# Side-chain edits in a minibinder against a Knr4/Smi1-like protein

The target is a Knr4/Smi1-like domain-containing protein from Bacillaceae. Its binding site combines a hydrophobic patch, exposed backbone and several acidic side chains, mostly on strands and loops.

Target sequence: MEKEKIIEIINEYNDSIFLTGGVSVEQIGDIENKLNVILPDSYKWFLGQYGEGILLGIEIYGAGAKETNIPSCVKFTEKSREDDNLPKEYVMIEELGELAYCMDTSIFRNNECPIVSWDPINEEVGEEKFDDFYKYLYYRLDEMLD

The starting design is a helical minibinder of 87 residues: SERQKFKRDSRVAVKELKVKALKLSAEVDADHSGLEDKLEQLQELYEELLEVVEAAGEFAGEHADAVEEFENTIAKVEKLIAEQKAQ

Predicted complex (target, then binder):
């Protein structure tokens, strides 16, 4: 449901969207190895279809098509683990300054992980905000259209 | 809060300008024709960016990386134009 709505938004509002392009299953596996996590199916779908980019003013971390670049989801997750004590099971997908959205990969429900907020200043987890990446991304994009 | 909404609106405006610049940069990478026209378009976007950043007031500093990215993209295209004129 949300997946198809995300695809429709990307196609309709392409002028306000820049996506680097999908990456291979092997590249996704490399991300999982570097971060020492298992990624949920919805986020692997996004990486495989779109990679990373800016969608309606929202920057979503992922992976670029160039193999020589460190994937943004790896770069910013590792930086936050080092600098802000981000829990090792969290993968950062969006940074808003005063908070970040992360996947909590310690919890899997039907191959999906909840999206949580993270406060880097107080090093605190907020509430679980979304059941999975599809619901997170659709809500964020729809919010920008409203 | 109203401060948080204002910060968010400024970030969105900057990101939307980045999308336009990234698309132009990708066009430059794919085809080195029409560089002077593309440079003019990038310069217009850069002027818009500086207006957005100035309007961000006390939050202007958080956009320093975006400003640098635009300047680097413009410099890249200027260099390509100079290389074409030298041939």
């Amino acid at each position: 449901m949300e997946k198809e709505k995300i695809i429709e938004i990307i196609n309709e509002y392409n002028d306000s969207i820049f996506l680097t392009g999908g990456v291979s299953v092997e590249q996704i596996g490399d991300i999982e190895n570097k971060l020492n996590v298992i990624l949920p199916d919805s986020y692997k779908w996004f990486l495989g279809q779109y990679g990373e980019g800016i969608l309606l003013g929202i920057e979503i971390y992922g992976a670029g098509a160039k193999e020589t670049n460190i994937p943004s989801c790896v770069k910013f997750t590792e930086k936050s683990r080092e600098d802000d004590n981000l829990p090792k099971e969290y993968v950062m997908i969006e940074e808003l300054g005063e908070l970040a959205y992360c996947m909590d990969t310690s919890i899997f429900r039907n191959n999906e992980c909840p999206i949580v907020s993270w406060d880097p200043i107080n090093e605190e987890v907020g509430e679980e905000k979304f059941d999975d990446f599809y619901k997170y991304l659709y809500y964020r994009l729809d919010e920008m259209l409203d | 809060s109203e401060r948080q909404k204002f910060k968010r609106d400024s970030r969105v405006a900057v990101k939307e300008l980045k999308v336009k610049a990234l698309k132009l940069s990708a066009e430059v990478d794919a085809d080195h024709s029409g560089l002077e026209d593309k440079l003019e378009q990038l310069q217009e976007l850069y002027e818009e960016l500086l207006e957005v950043v100035e309007a961000a007031g006390e939050f202007a500093g958080e956009h320093a990386d975006a400003v640098e990215e635009f300047e680097n993209t413009i410099a890249k295209v200027e260099k390509l134009i100079a290389e074409q004129k030298a041939q």

Helix 1 of the binder supplies the starting interface. Its K7 and R11 pair with target E98, and its V12 rests on target M144. Further along, binder K15, K18, V19 and L22 cover the surface around target I54, E59 and F18, while binder K23 hydrogen-bonds to the target backbone.

All structures and changes in binding here come from computation, with nothing measured in the lab. Each trial edits the running best and is compared with it.

## Trial 1: K18->R and G61->D

Binder K18 lies against target I54, while G61, in binder helix 3, has no lasting contact with the target. With both edits, the modelled interaction gets stronger, and this becomes the running best.

R18 keeps the I54 contact and adds a salt bridge to target E59, which binder K15 gives up. D61 stays out of the interface. Arginine is the likelier contributor, since it can cover a hydrophobic residue while reaching an acid, but the trial does not separate the edits.

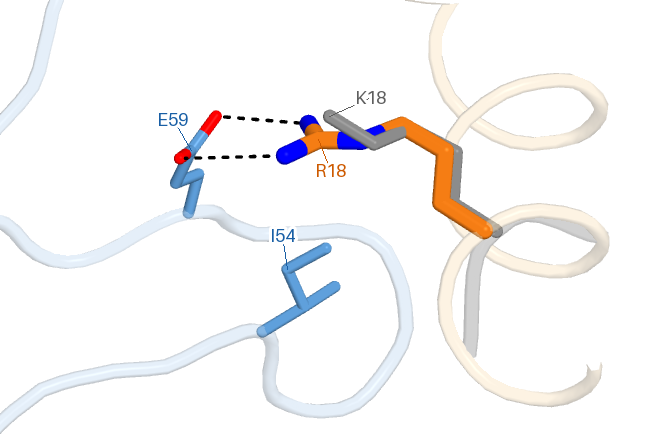
K18->R beside target I54 and E59, with the old side chain in gray, the new one in orange and target residues in blue. Only one of the repeated predictions is pictured each time, with dashes for its possible hydrogen bonds; some don't hold up in repeat predictions, and the text doesn't count them.

## Trial 2: R11->K and L22->I

Binder R11 pairs with target E98 and hydrogen-bonds to the backbone of target L96, and binder L22 sits on target F18. By the model, the variant is far less likely to bind, so neither edit is kept.

The binder shifts, and K11 only grazes target E95, L96 and G97. Binder K7 loses its bridge to E98, though K15 regains E59. Since I22 still meets F18, the loss of arginine's multiple hydrogen-bond donors looks like the main cause, but the branched isoleucine may share the blame.

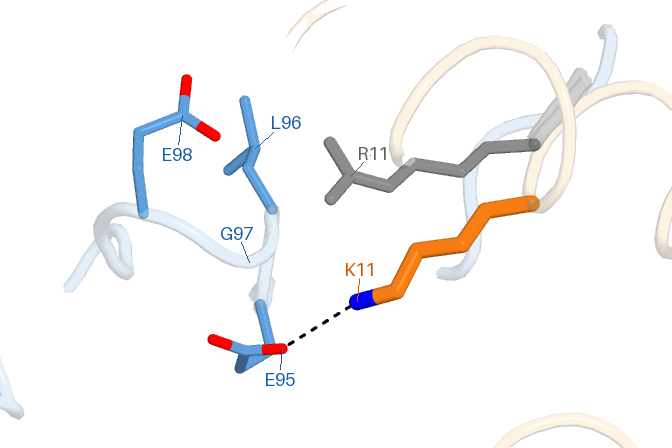
R11->K with target E95, L96, G97 and E98.

## Trial 3: K7->R

Binder K7 forms a salt bridge with target E98. Arginine here strengthens the modelled interaction and is carried forward.

R7 lies against target G97, and its neighbours change partners. Binder R8 now pairs with E98, while R11 trades its E98 bridge and backbone hydrogen bond for a bridge to target E95 and packing on L96. Glycine leaves the loop backbone accessible, which may suit arginine's flat guanidinium group.

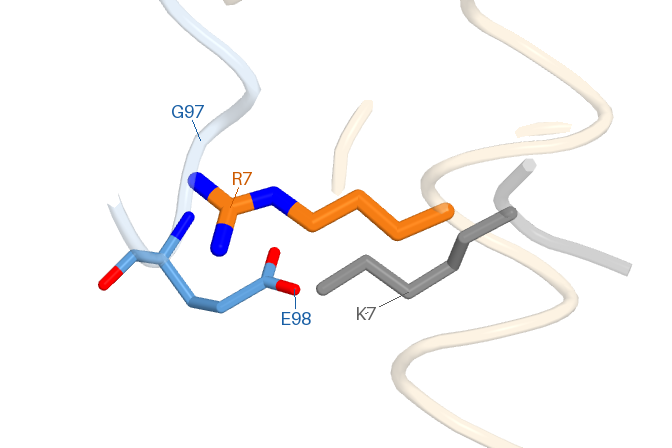
K7->R near target G97 and E98.

## Trial 4: R7->N

Asparagine replaces the binder arginine resting on target G97. The modelled interaction gets weaker, and R7 stays.

N7 makes no steady contact. Binder R11 leaves target E95 and returns to E98 and the L96 backbone. Asparagine is probably too short to reach the loop, and it also removes a positive charge near acidic residues.

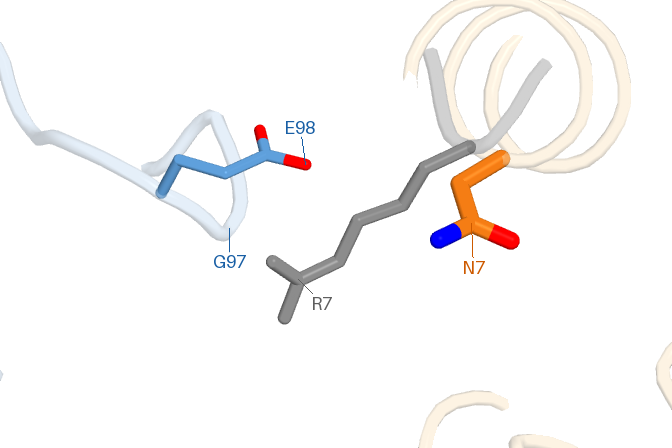
R7->N shown with target G97 and E98.

## Trial 5: K15->Y

In the running best, binder K15 contacts target G57 and E59. Tyrosine makes the design far less likely to bind, by the model, and is dropped.

The binder adopts a different pose, with Y15 against target F18, G53, I54 and E59. The rigid ring may not fit where lysine lay, in which case its new contacts come at the cost of displacing the helix.

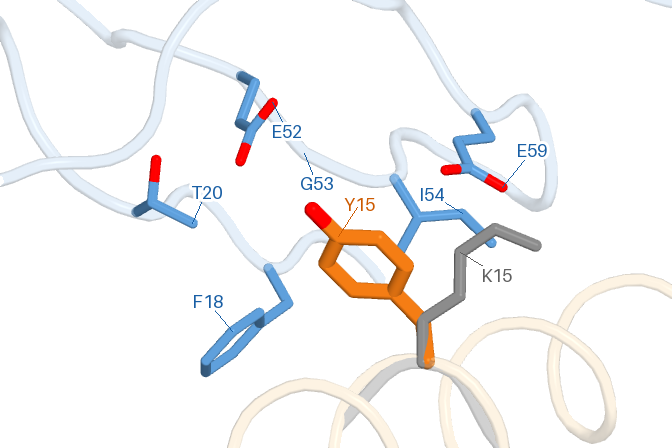
K15->Y with target F18, T20, E52, G53, I54 and E59, the old binder superimposed on the new pose.

## Trial 6: Q4->K

Binder Q4, near the start of helix 1, leans on target E98. With lysine, the modelled interaction is about as strong as before, and the running best stands.

K4 only brushes E98 and forms no salt bridge. Any attraction between the charges may just offset the lost packing.

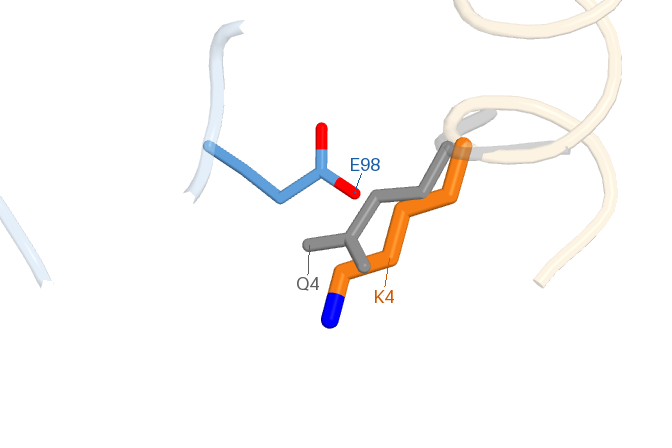
Q4->K next to target E98.

## Trial 7: R7->I

Isoleucine takes the place of binder R7, which covers target G97. The model makes this design less likely to bind, so arginine remains.

I7 has no lasting target contact. Binder R8 loses its bridge to target E98, and R11 reverts to its starting partners. Of lysine, asparagine, isoleucine and arginine, only arginine packs against G97, suggesting that shape and reach matter here beyond charge alone.

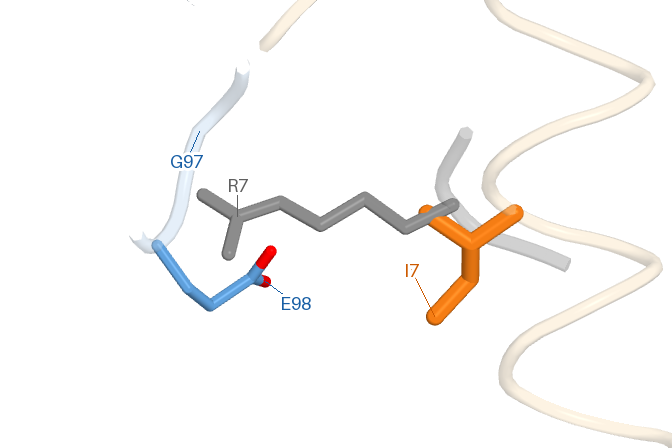
R7->I beside target G97 and E98.

## Trial 8: Q4->L and R8->N

Both binder residues meet target E98, Q4 by packing and R8 through a salt bridge. Replacing them weakens the modelled interaction, and the pair is set aside.

L4 has no steady partner, and N8 just grazes target L96. Losing the charge pair is a plausible cause, although either edit could contribute.

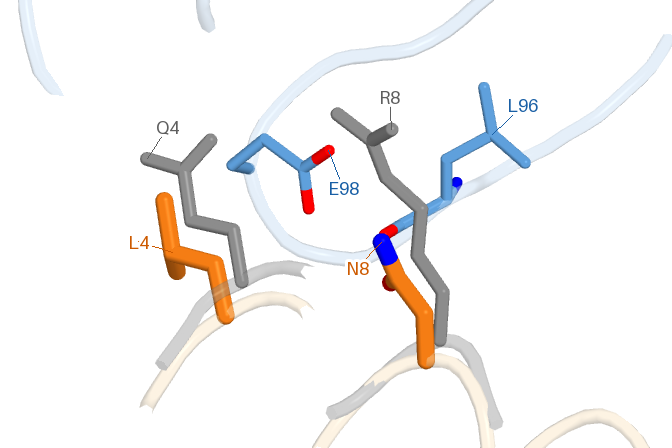
R8->N and Q4->L with target L96 and E98.

## Trial 9: R11->E and E16->I

Binder R11 bridges to target E95 and lies on L96, whereas binder E16 hardly reaches target G57. The modelled interaction gets much weaker, leaving the running best unchanged.

E11 keeps only a faint contact with L96, and I16 has no steady contact at all. A negative charge facing a loop that carries E95 and E98 is probably repelled, though the reversal is not tested alone.

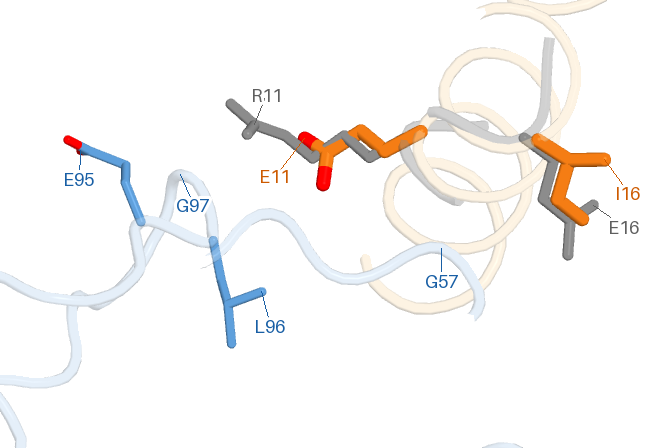
R11->E and E16->I with target G57, E95, L96 and G97.

## Trial 10: Q4->K and R18->H

Binder Q4 touches target E98, and binder R18 both covers target I54 and pairs with E59. This combination is less likely to bind, by the model, and is not kept.

K4 packs against E98. H18 retains I54 but loses the E59 bridge, which passes to binder K15, and binder R11 loses its bridge to target E95. Because Q4->K alone made little difference, suspicion falls on the shorter, mostly neutral histidine.

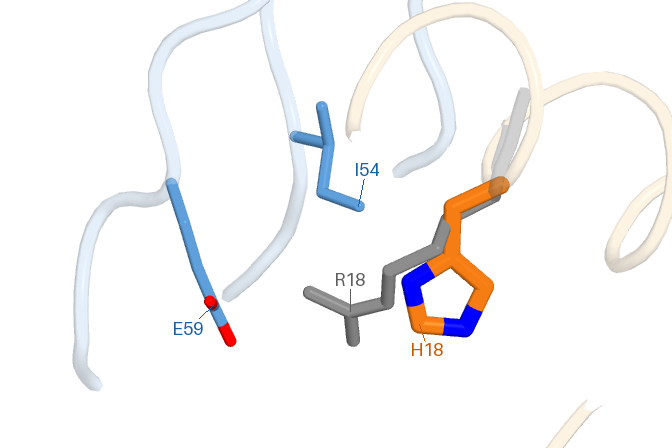
R18->H beside target I54 and E59.

## Trial 11: E16->M

Methionine replaces binder E16, which has only a marginal contact with target G57. The modelled interaction is essentially unchanged, so E16 stays.

M16 does settle against target L56 and G57. That extra packing brings no clear predicted gain, and the contacts do not explain why.

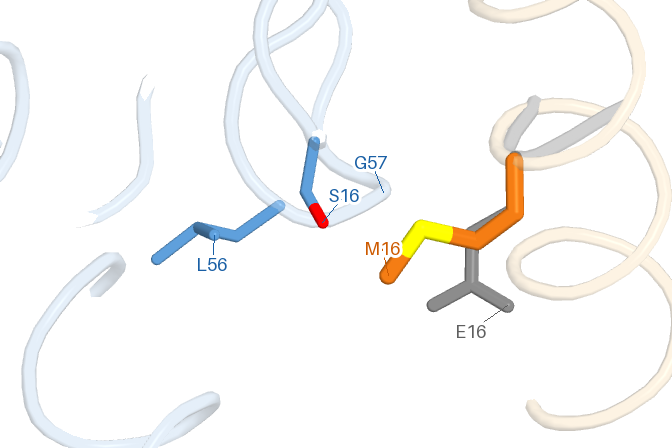
E16->M with target S16, L56 and G57.

## Trial 12: E16->N

The same binder glutamate, skimming target G57, now becomes asparagine. By the model, the design is about as likely to bind, and the edit is not carried forward.

N16 skims G57 in turn. Acidic, hydrophobic and neutral polar side chains fare alike here, which suggests a position at the rim that contributes little.

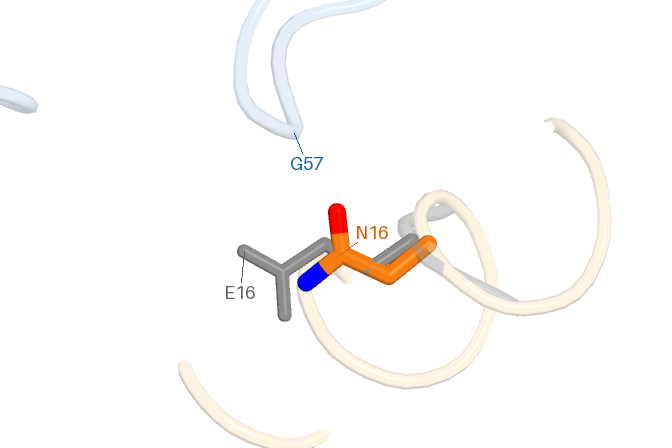
E16->N near target G57.

## Trial 13: R18->H

This time binder R18, with its contacts to target I54 and E59, is edited alone. The modelled interaction weakens, and arginine is retained.

H18 touches I54 without bridging to E59. Binder K15 picks up that bridge and an I54 contact, and R8 gains packing on target L96, yet these do not make up the loss. The E59 bridge appears to be worth more when it comes from arginine at position 18.

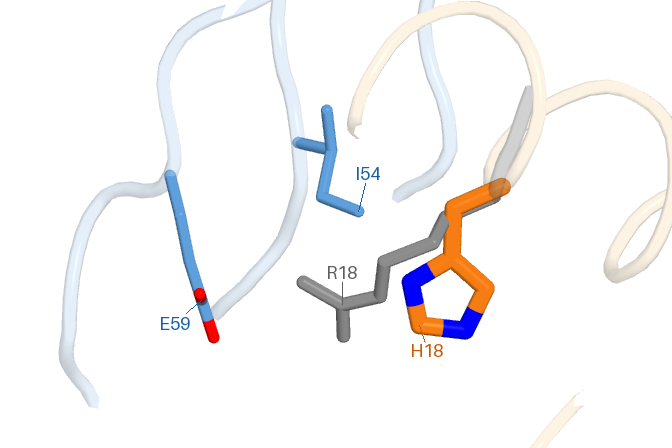
R18->H with target I54 and E59.

## Trial 14: A26->E

Binder A26, late in helix 1, lightly touches target F18. Glutamate leaves the modelled interaction much weaker and is discarded.

The binder docks differently, with E26 just reaching target T20. A larger, charged side chain probably cannot be accommodated beside the hydrophobic F18 ring, so even a residue with little contact may need to stay small.

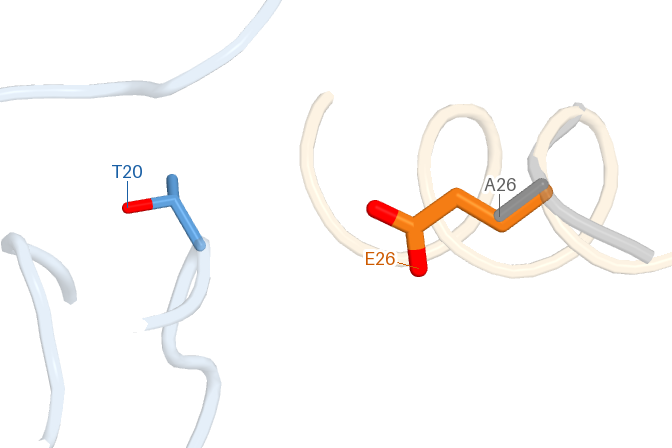
A26->E near target T20, with the old binder overlaid on the new pose.

## Trial 15: K15->N

Binder K15 lies against target G57 and E59, with no salt bridge in the running best. With asparagine the design is more likely to bind, by the model, and it becomes the running best.

N15 packs against target I54 and G57 and hydrogen-bonds to the G57 backbone. Binder V12 gains contact with G57 and R8 with L96, although R11 loses its E95 bridge. A compact amide may let the helix sit more snugly than long lysine or bulky tyrosine allows.

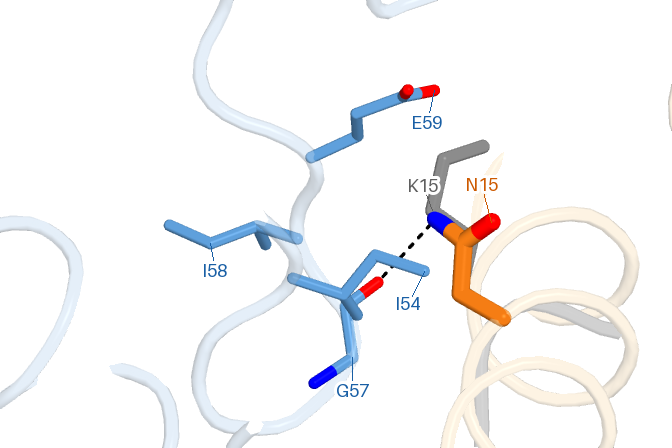
K15->N among target I54, G57, I58 and E59.

## Trial 16: Q4->S and R18->H

Binder Q4 still rests on target E98, and R18 still engages target I54 and E59. The two edits give a weaker modelled interaction, and neither is adopted.

S4 scarcely reaches E98, and H18 again keeps I54 while losing the E59 bridge. This fits the result for histidine alone, though a cost from serine cannot be excluded.

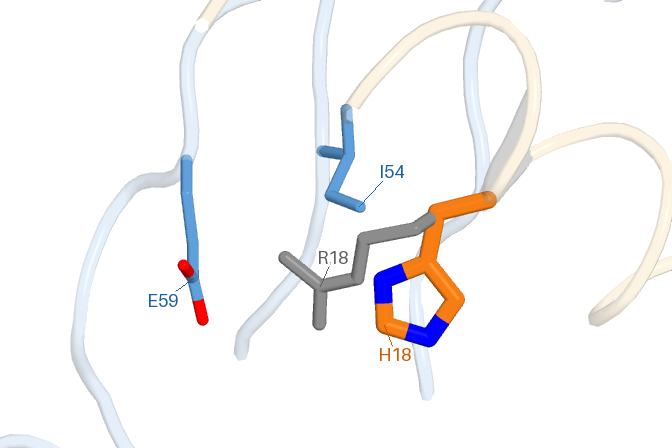
R18->H shown against target I54 and E59.

## The overall best design

The best design is the trial 15 variant, carrying K7->R, K15->N, K18->R and G61->D. By the model it is far more likely to bind than the start, and its interface is predicted with confidence.

Final sequence: SERQKFRRDSRVAVNELRVKALKLSAEVDADHSGLEDKLEQLQELYEELLEVVEAAGEFADEHADAVEEFENTIAKVEKLIAEQKAQ

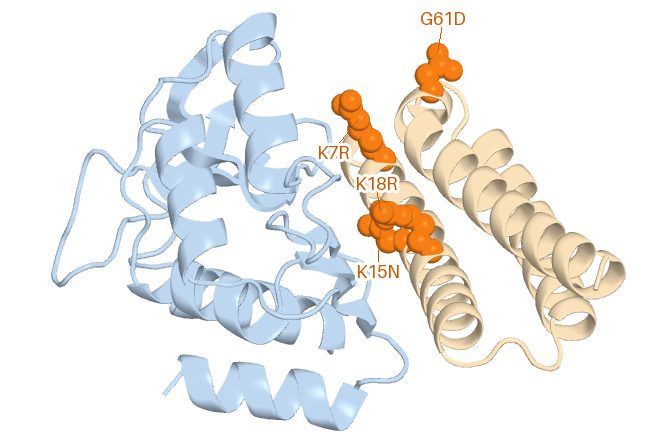
The whole final complex, with the target in pale blue, the binder in pale orange and side chains that differ from the start as orange spheres.

## What this target wants from a binder

The predictions favor one helix presenting arginines to the target's acidic loop. Binder R7 lies on target G97, R8 pairs with E98, and both R8 and R11 pack against L96. In the middle of the helix, they favor a compact asparagine at position 15 that bonds to the target G57 backbone, and an arginine at 18 that spans target I54 and E59.

The best design also keeps binder V12 on target G57 and M144, V19 and L22 on the hydrophobic patch around target F18, and K23 bonded to the backbone of target N14 and I17. None of these is edited alone, so their value is inferred from contacts. Binder position 16 appears tolerant, and position 4 accepts glutamine or lysine.

The predictions argue against shorter side chains at binder position 7, tyrosine at 15, histidine at 18 and glutamate at 26. Replacing R8, and especially R11, also looks costly, although that evidence comes only from paired edits.